Researcher: A tyrosine on one of the target's strands lies within reach of two different loops of this nanobody. The target is a YwqK family antitoxin from an Ignavibacteria bacterium, possibly just one domain of it.

Target sequence: MNDQLHRENGPAVELTDGHKKWYLNGKLHRGDGPAVEYVNGSKHWYLNGIRHREDGPAIEYGNGDRLWYLNGELHREDGPAKERANGNKYWYLNGNEIEYDPATWDHRVQESHVENIMND

Starting nanobody: QVQLQESGGGLVQPGGSLRLSCAASGSLDDEASLGWYRQVPGKERELVATILGEGDTSFADSARGRFTISRGNAKNTVYLQMNNLKPEDTAVYYCWSFNDSGRAVETWGQGTQVTVSS

Predicted structure:
Amino acid sequence: MNDQLHRENGPAVELTDGHKKWYLNGKLHRGDGPAVEYVNGSKHWYLNGIRHREDGPAIEYGNGDRLWYLNGELHREDGPAKERANGNKYWYLNGNEIEYDPATWDHRVQESHVENIMND
Amino acid sequence: QVQLQESGGGLVQPGGSLRLSCAASGSLDDEASLGWYRQVPGKERELVATILGEGDTSFADSARGRFTISRGNAKNTVYLQMNNLKPEDTAVYYCWSFNDSGRAVETWGQGTQVTVSS
Repeated sequence: MNDQLHRENGPAVELTDGHKKWYLNGKLHRGDGPAVEYVNGSKHWYLNGIRHREDGPAIEYGNGDRLWYLNGELHREDGPAKERANGNKYWYLNGNEIEYDPATWDHRVQESHVENIMND
Repeated sequence: QVQLQESGGGLVQPGGSLRLSCAASGSLDDEASLGWYRQVPGKERELVATILGEGDTSFADSARGRFTISRGNAKNTVYLQMNNLKPEDTAVYYCWSFNDSGRAVETWGQGTQVTVSS
């Protein structure tokens, strides 16, 4: 087990190979950047132990894969929520994979907004 | 709850090879990271190799060029191929996982002994 991380403004622990993790109260957490930075360039965003990023992919793998998450669920309104480096793309709203259709996509996005309001 | 079980450790001559396997029981997220750490008695565990997602690998300097890491087809198994083993590689090797269904959870196996004797 590596060192416990409980810092808000810098790495609370560094692994022996230069990985950096930010923790708050024992959970991965960083409000202004990725909560995990691997030495190979992979970056992972978390708030309170949950994958989350509003302004970009919540996972940027070093191999070029990118995944968008809100509140622990795959979600992206302006494009595919999974973009694999090999070119494969997958669309998700609120954790649900959607077969992409440009004719109906805006409607599906609007439906997801109503669903979120009702679930709050 | 995920549990990890290592196998494949043993005694080997310098320059030899071993393949370690780790199987996860329970549900493991496709995007969970898997990897291997090792520990010499009296020292802290140290990273050996990780595999993130579908093949984003990383290695400690001591392992680069000699070890490879791969994930099984069902993504609940990870392998560490160790080549050109040296006495300094003698340690207990632990399987490690990180992230479970979008939560930041670390899980450790019980360990498997690798001994490289002169």

Numbering runs sequentially along each chain, with no antibody scheme. That tyrosine is the target's Y61. What happens around it?

Modeller: The structures and the changes in binding are all computer predictions, with nothing measured. Each mutant is compared with the current lead, which at first is the starting nanobody.

Researcher: Take E31D, in CDR1. The binder's E31 hydrogen-bonds to the target's Y61, rests against L67 and forms a salt bridge with R84.

Modeller: Computed binding goes down, and the mutant has no reliable placement on the target. Aspartate keeps the charge but is one carbon shorter, so it may be unable to reach Y61 and R84 together.

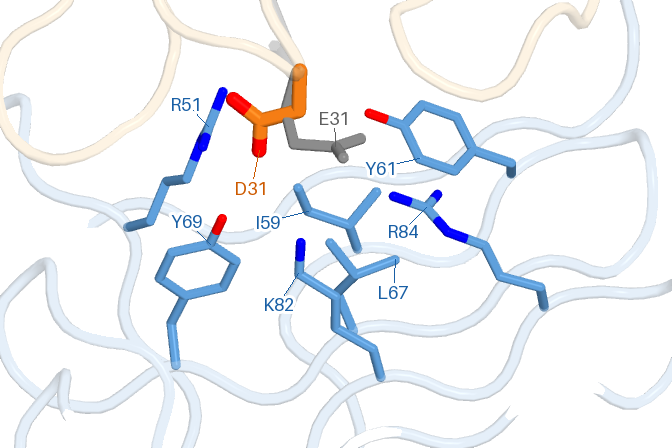
E31D overlaid on the earlier pose near target Y61, L67 and R84, with the old side chain gray, the new one orange and target residues blue. In every panel, a dashed line is a polar contact in that particular model; only those that persist from model to model count as bonds in the text.

Researcher: What about E54N, in CDR2? E54 lies against the target's R84 and pairs with its charge, but is also close to the negative D65.

Modeller: Computed binding goes up, so this becomes the current lead. N54 touches the target's Y61 and hydrogen-bonds to N63, while the binder's D56 loses its contacts with Y61 and G62. A neutral amide probably relieves the repulsion from D65, and that seems worth more than the salt bridge it gives up.

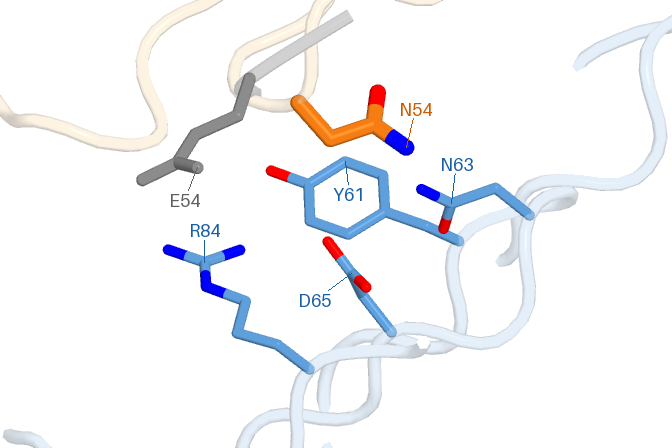
E54N with target Y61, N63, D65 and R84.

Researcher: With N54 in place, D56 in CDR2 only grazes the target's N40, S42, G62 and N63. How does D56N fare?

Modeller: It sends computed binding down. N56 does rest against the target's N63, so the contacts offer no clear explanation. Swapping an acid for an amide evidently doesn't help everywhere in this loop.

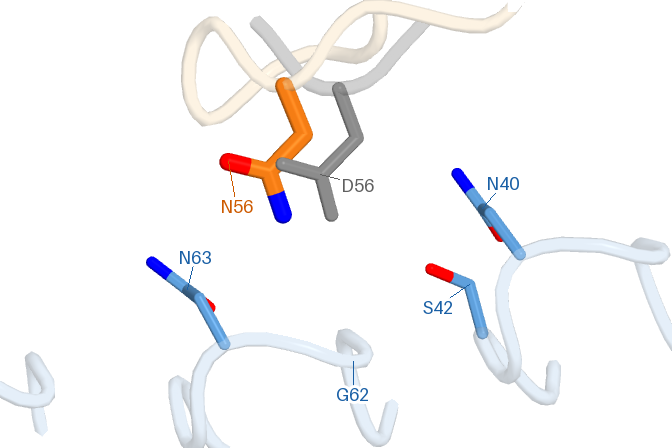
D56N with target N40, S42, G62 and N63.

Researcher: And E31F? In the current lead, E31 lies against the target's I59, Y61 and L67, with its hydrogen bond to Y61 and salt bridge to R84.

Modeller: Computed binding goes down sharply, and the binder's position becomes uncertain. A ring might seem suited to those hydrophobic neighbours, but phenylalanine can make neither the hydrogen bond nor the salt bridge, which likely matters more.

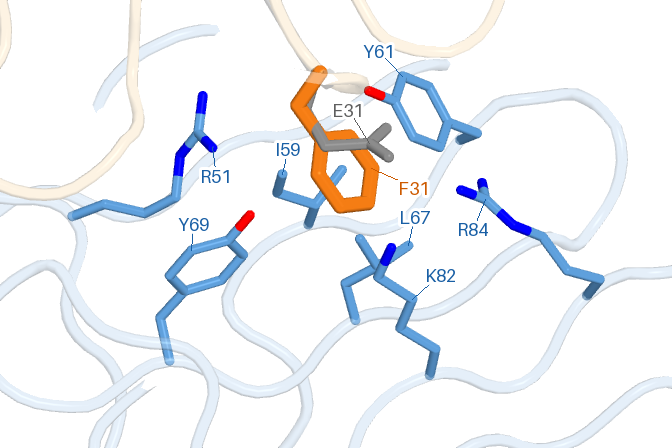
E31F overlaid on the earlier pose, with target I59, Y61, L67 and R84.

Researcher: In CDR3, A104 touches the target's L28 and Y46, and its backbone hydrogen-bonds to that of G49. What does A104L do?

Modeller: Down goes computed binding. L104 makes only a glancing contact with G49, and the binder's E31 no longer leans on Y61. The larger side chain probably holds the loop too far out for the backbones to pair.

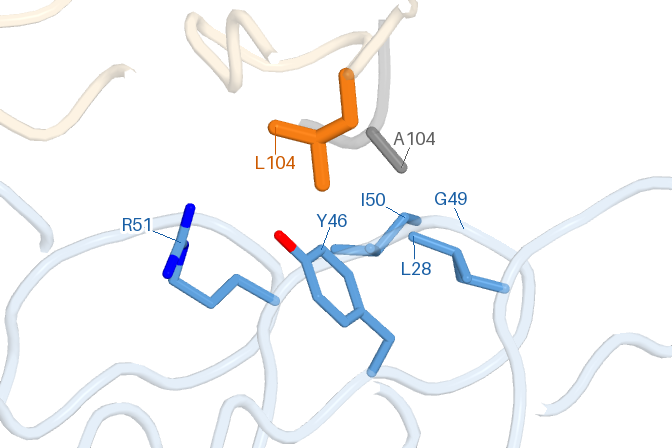
A104L with target L28, Y46 and G49.

Researcher: Suppose the mutation is E31K, replacing the glutamate that engages the target's Y61 and R84 beside I59 and L67.

Modeller: Then computed binding goes a long way down, with no trustworthy pose. Lysine has length, but it would bring a positive charge toward the target's R84 and nearby K82, presumably turning attraction into repulsion.

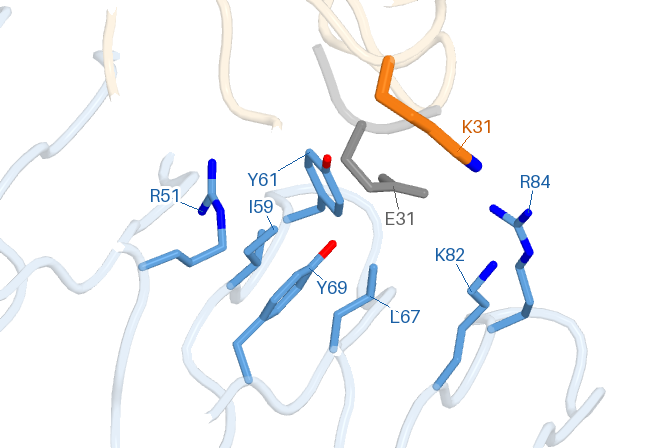
E31K with target Y61, L67, K82 and R84.

Researcher: The binder's L52, in CDR2, sits against the target's Y38 and Y61. What comes of L52W?

Modeller: Computed binding goes down. W52 touches both tyrosines and reaches N40 too, while the binder's E31 gains a salt bridge to K82 but loses its packing against Y61. The contacts alone don't account for the drop, though the bulky double ring may fit awkwardly.

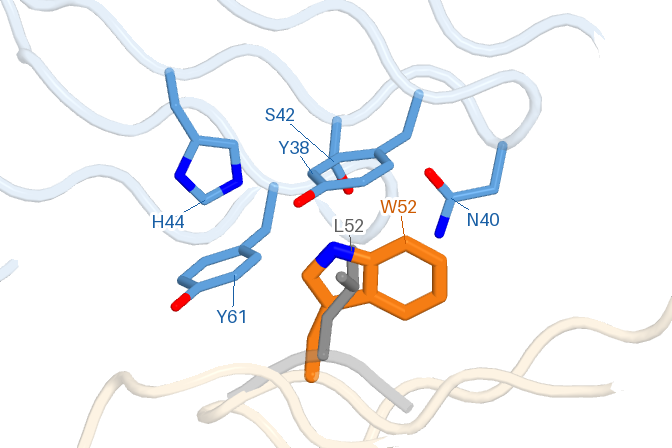
L52W with target Y38, N40 and Y61.

Researcher: How does E31D behave now that the lead carries N54? Here the glutamate contacts the target's I59, Y61, L67 and R84.

Modeller: Once again computed binding goes down and the pose is unreliable. The same result in both backgrounds supports the idea that this position needs reach as well as negative charge.

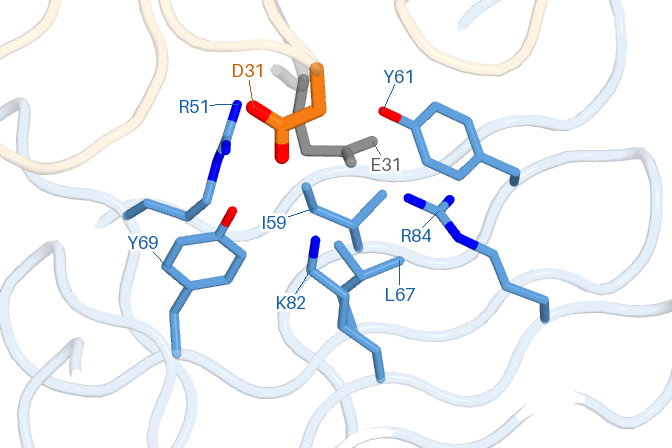
E31D overlaid on the earlier pose, with target I59, Y61, L67 and R84.

Researcher: What of L52N, at the leucine that meets the target's Y38 and Y61?

Modeller: With that mutation computed binding goes down, and no dependable arrangement emerges. Asparagine is close to leucine in size but polar, so it probably makes a poor partner for the faces of those aromatic rings.

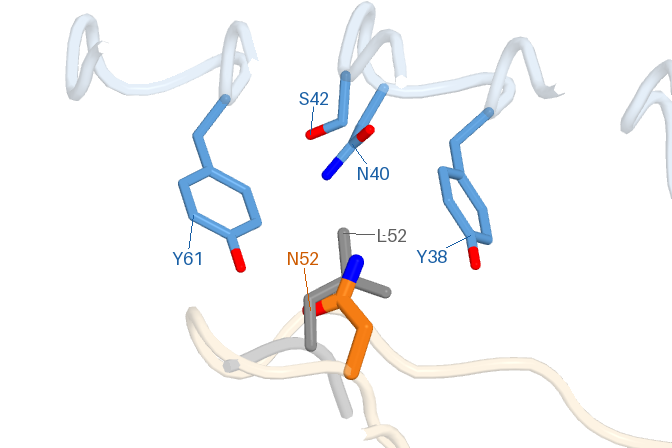
L52N with target Y38, N40 and Y61.

Researcher: Consider N54F. The binder's asparagine touches the target's Y61 and hydrogen-bonds to N63.

Modeller: Computed binding goes down steeply, and the complex can't be placed with confidence. Phenylalanine cannot keep the hydrogen bond, and it would put a large nonpolar ring by the target's N63, D65 and R84, a patch that seems to prefer a compact polar group.

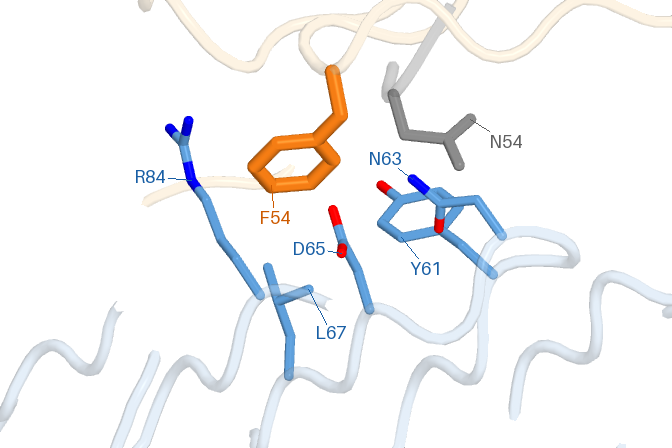
N54F with target Y61, N63, D65 and R84.

Researcher: Next door, the binder's G53 just brushes the target's Y61. What happens with G53H?

Modeller: This mutant's computed binding goes down, and its pose is in doubt. Little contact need not mean spare room. Glycine may let CDR2 pass close to Y61, or allow a backbone bend that other residues resist.

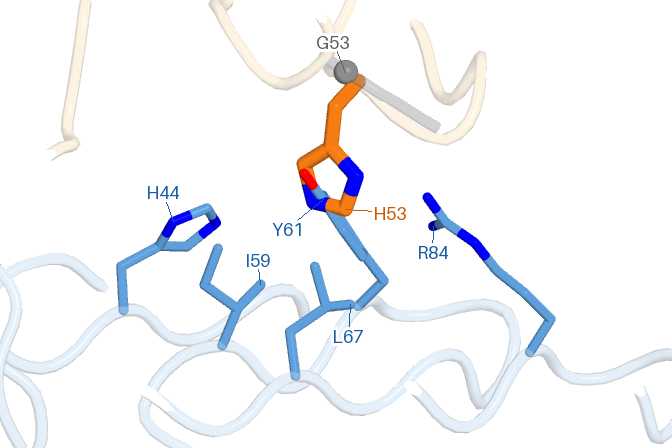
G53H overlaid on the earlier pose, with target H44, I59 and Y61.

Researcher: And N54Y, in place of the amide that meets the target's Y61 and N63?

Modeller: Computed binding goes far down, without a credible pose. Tyrosine's hydroxyl can form hydrogen bonds, yet it doesn't rescue the ring. Together with phenylalanine, this suggests that aromatic bulk is the problem at 54.

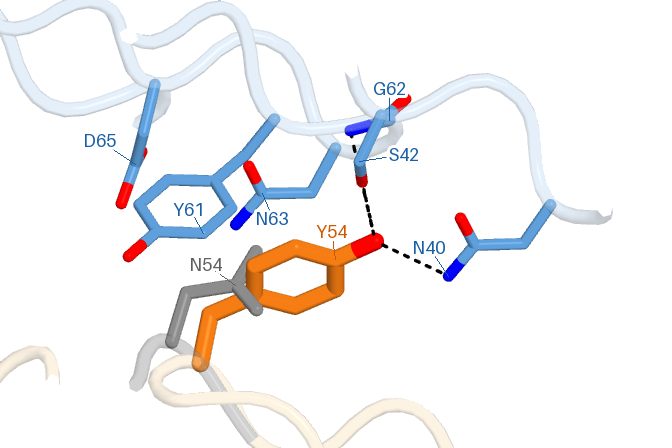
N54Y with target Y61, N63 and D65.

Researcher: What does A104P give? The alanine lies by the target's L28 and Y46 and pairs its backbone with G49.

Modeller: It takes computed binding down. P104 touches L28, Y46 and G49, and elsewhere the binder's D100 gains a hydrogen bond to Y46 and D56 one to the backbone of N63. But the backbone bond to G49 is gone, and proline has no amide hydrogen to donate. Leucine loses that bond too, which makes it a plausible common cause.

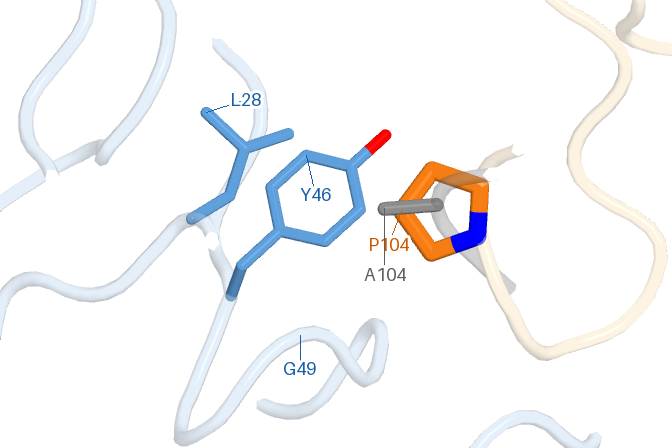
A104P with target L28, Y46 and G49.

Researcher: How about G53E, at the glycine that skims the target's Y61?

Modeller: Computed binding goes down by a wide margin, and the placement is unreliable. As with histidine, a side chain may crowd Y61 or distort the loop. Adding a negative charge to an already acidic part of the binder could make matters worse.

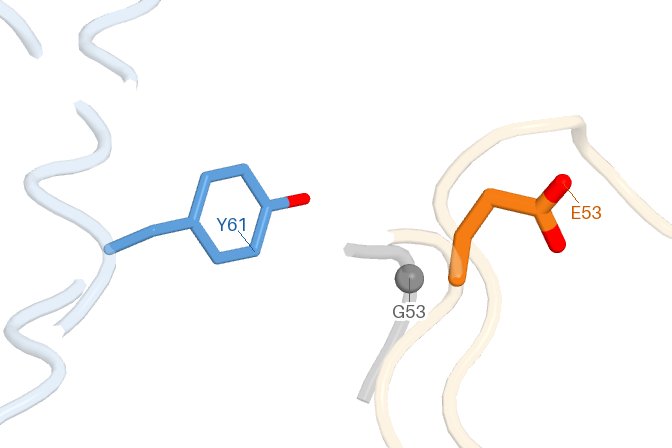
G53E with target Y61.

Researcher: What about L52Y, again replacing the leucine against the target's Y38 and Y61?

Modeller: Computed binding goes up greatly, and E54N/L52Y becomes the current lead. Y52 lies against the target's Y38, N40 and Y61. The binder's S33 now touches and hydrogen-bonds to Y38, and its L47 meets V39, although E31 loses its packing against Y61. Tryptophan reaches the same target residues from position 52, so the difference probably lies in fit: a single ring may cover this surface while letting its neighbours settle in.

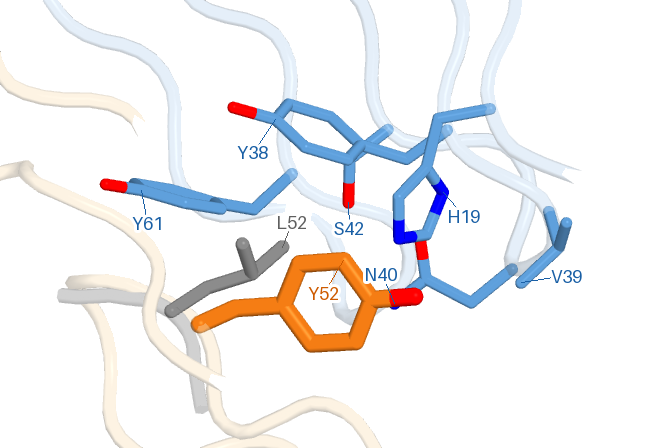
L52Y with target Y38, V39, N40 and Y61.

Researcher: So S33, in CDR1, now touches and hydrogen-bonds to the target's Y38. What does S33I do?

Modeller: It drives computed binding far down. I33 still touches Y38 but has no hydroxyl to bond with it. The binder also loses its T50 hydrogen bond to H19, its L47 contact with V39 and its D29 salt bridge to R51. New hydrogen bonds, from its Y37 to D17 and from its N99 and G102 to R51, don't compensate. The branched side chain likely shifts the whole interface.

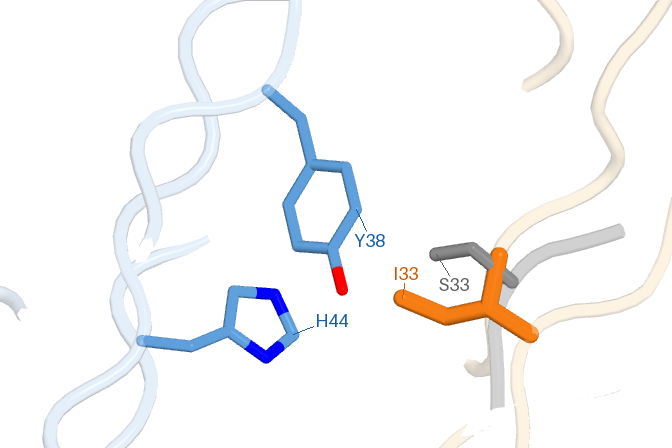
S33I with target Y38 and H44.

Researcher: The binder's T50, in CDR2, rests against the target's H19 and hydrogen-bonds to it. And T50L?

Modeller: Here computed binding goes down heavily. L50 only grazes H19 and Y38, and the binder loses both the hold of S33 on Y38 and the D29 salt bridge, though its Y37 and L47 pick up the target's D17. Changing either 33 or 50 breaks the other's hydrogen bond, which suggests that these small hydroxyl residues work together.

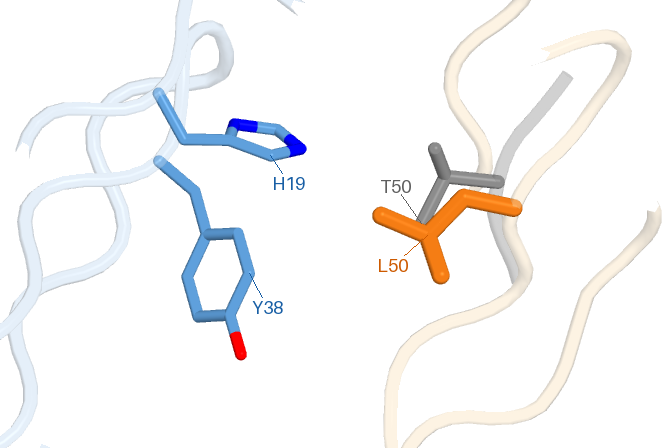
T50L with target H19 and Y38.

Researcher: In the current lead, D56 leans on the target's N63. What follows from D56P?

Modeller: Computed binding goes down a great deal, leaving no convincing pose. Proline restricts the backbone and may bend CDR2 out of shape. Since asparagine also does worse here, the aspartate may support the loop in ways its modest target contact doesn't show.

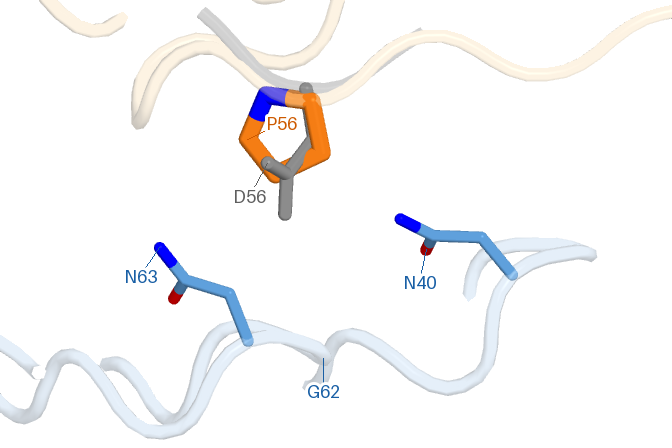
D56P overlaid on the earlier pose, with target N40, G62 and N63.

Researcher: In CDR3, F98 sits against the target's K21, L28 and V36. What about F98L?

Modeller: Computed binding goes up, and the mutation joins the current lead. L98 keeps only the L28 contact. The binder also loses the D29 salt bridge to R51, a hydrogen bond from N54 to D65 and the contact of A104 with L28. Those losses don't explain a gain, though a smaller hydrophobic side chain may seat more easily.

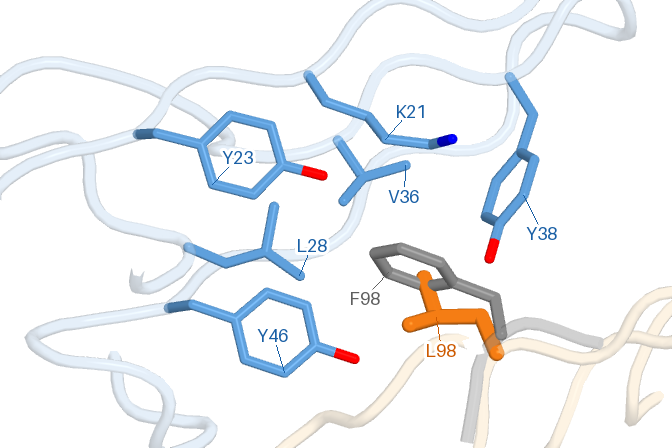
F98L with target K21, L28 and V36.

Researcher: Which design comes out best overall?

Modeller: The one with E54N/L52Y/F98L. Its computed binding is far above that of the starting nanobody, and its interface is predicted with confidence.

Final nanobody: QVQLQESGGGLVQPGGSLRLSCAASGSLDDEASLGWYRQVPGKERELVATIYGNGDTSFADSARGRFTISRGNAKNTVYLQMNNLKPEDTAVYYCWSLNDSGRAVETWGQGTQVTVSS

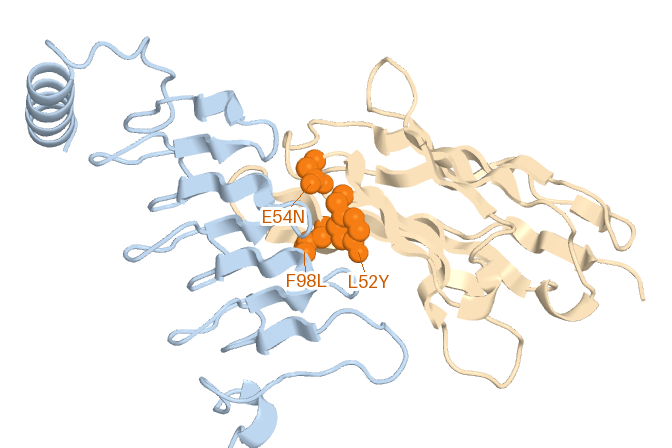
The whole final complex, with the target pale blue, the binder pale orange and the side chains that differ from the start as orange spheres.

Researcher: What does this target want from a binder?

Modeller: Around the target's Y61, the predictions favor a glutamate at binder position 31, long enough to hydrogen-bond to that tyrosine and pair with R84. They favor tyrosine at 52 against the target's Y38 and N40, glycine at 53, a compact neutral amide at 54 facing N63, and aspartate at 56. Small hydroxyl residues at 33 and 50 supply hydrogen bonds to the target's Y38 and H19. In CDR3, leucine at 98 suits the target's L28, and alanine at 104 allows backbone pairing with G49.

The final model also has salt bridges from the binder's D100 to R51 and E106 to K21, and a hydrogen bond from its Y37 to D17, though no mutant tests those positions.

The predictions disfavor a shorter, aromatic or positive residue at 31, tryptophan or asparagine at 52, added bulk at 53, and a ring or an acid at 54. They also go against larger hydrophobic residues at 33, 50 and 104, proline at 56 or 104, and even the small step to asparagine at 56.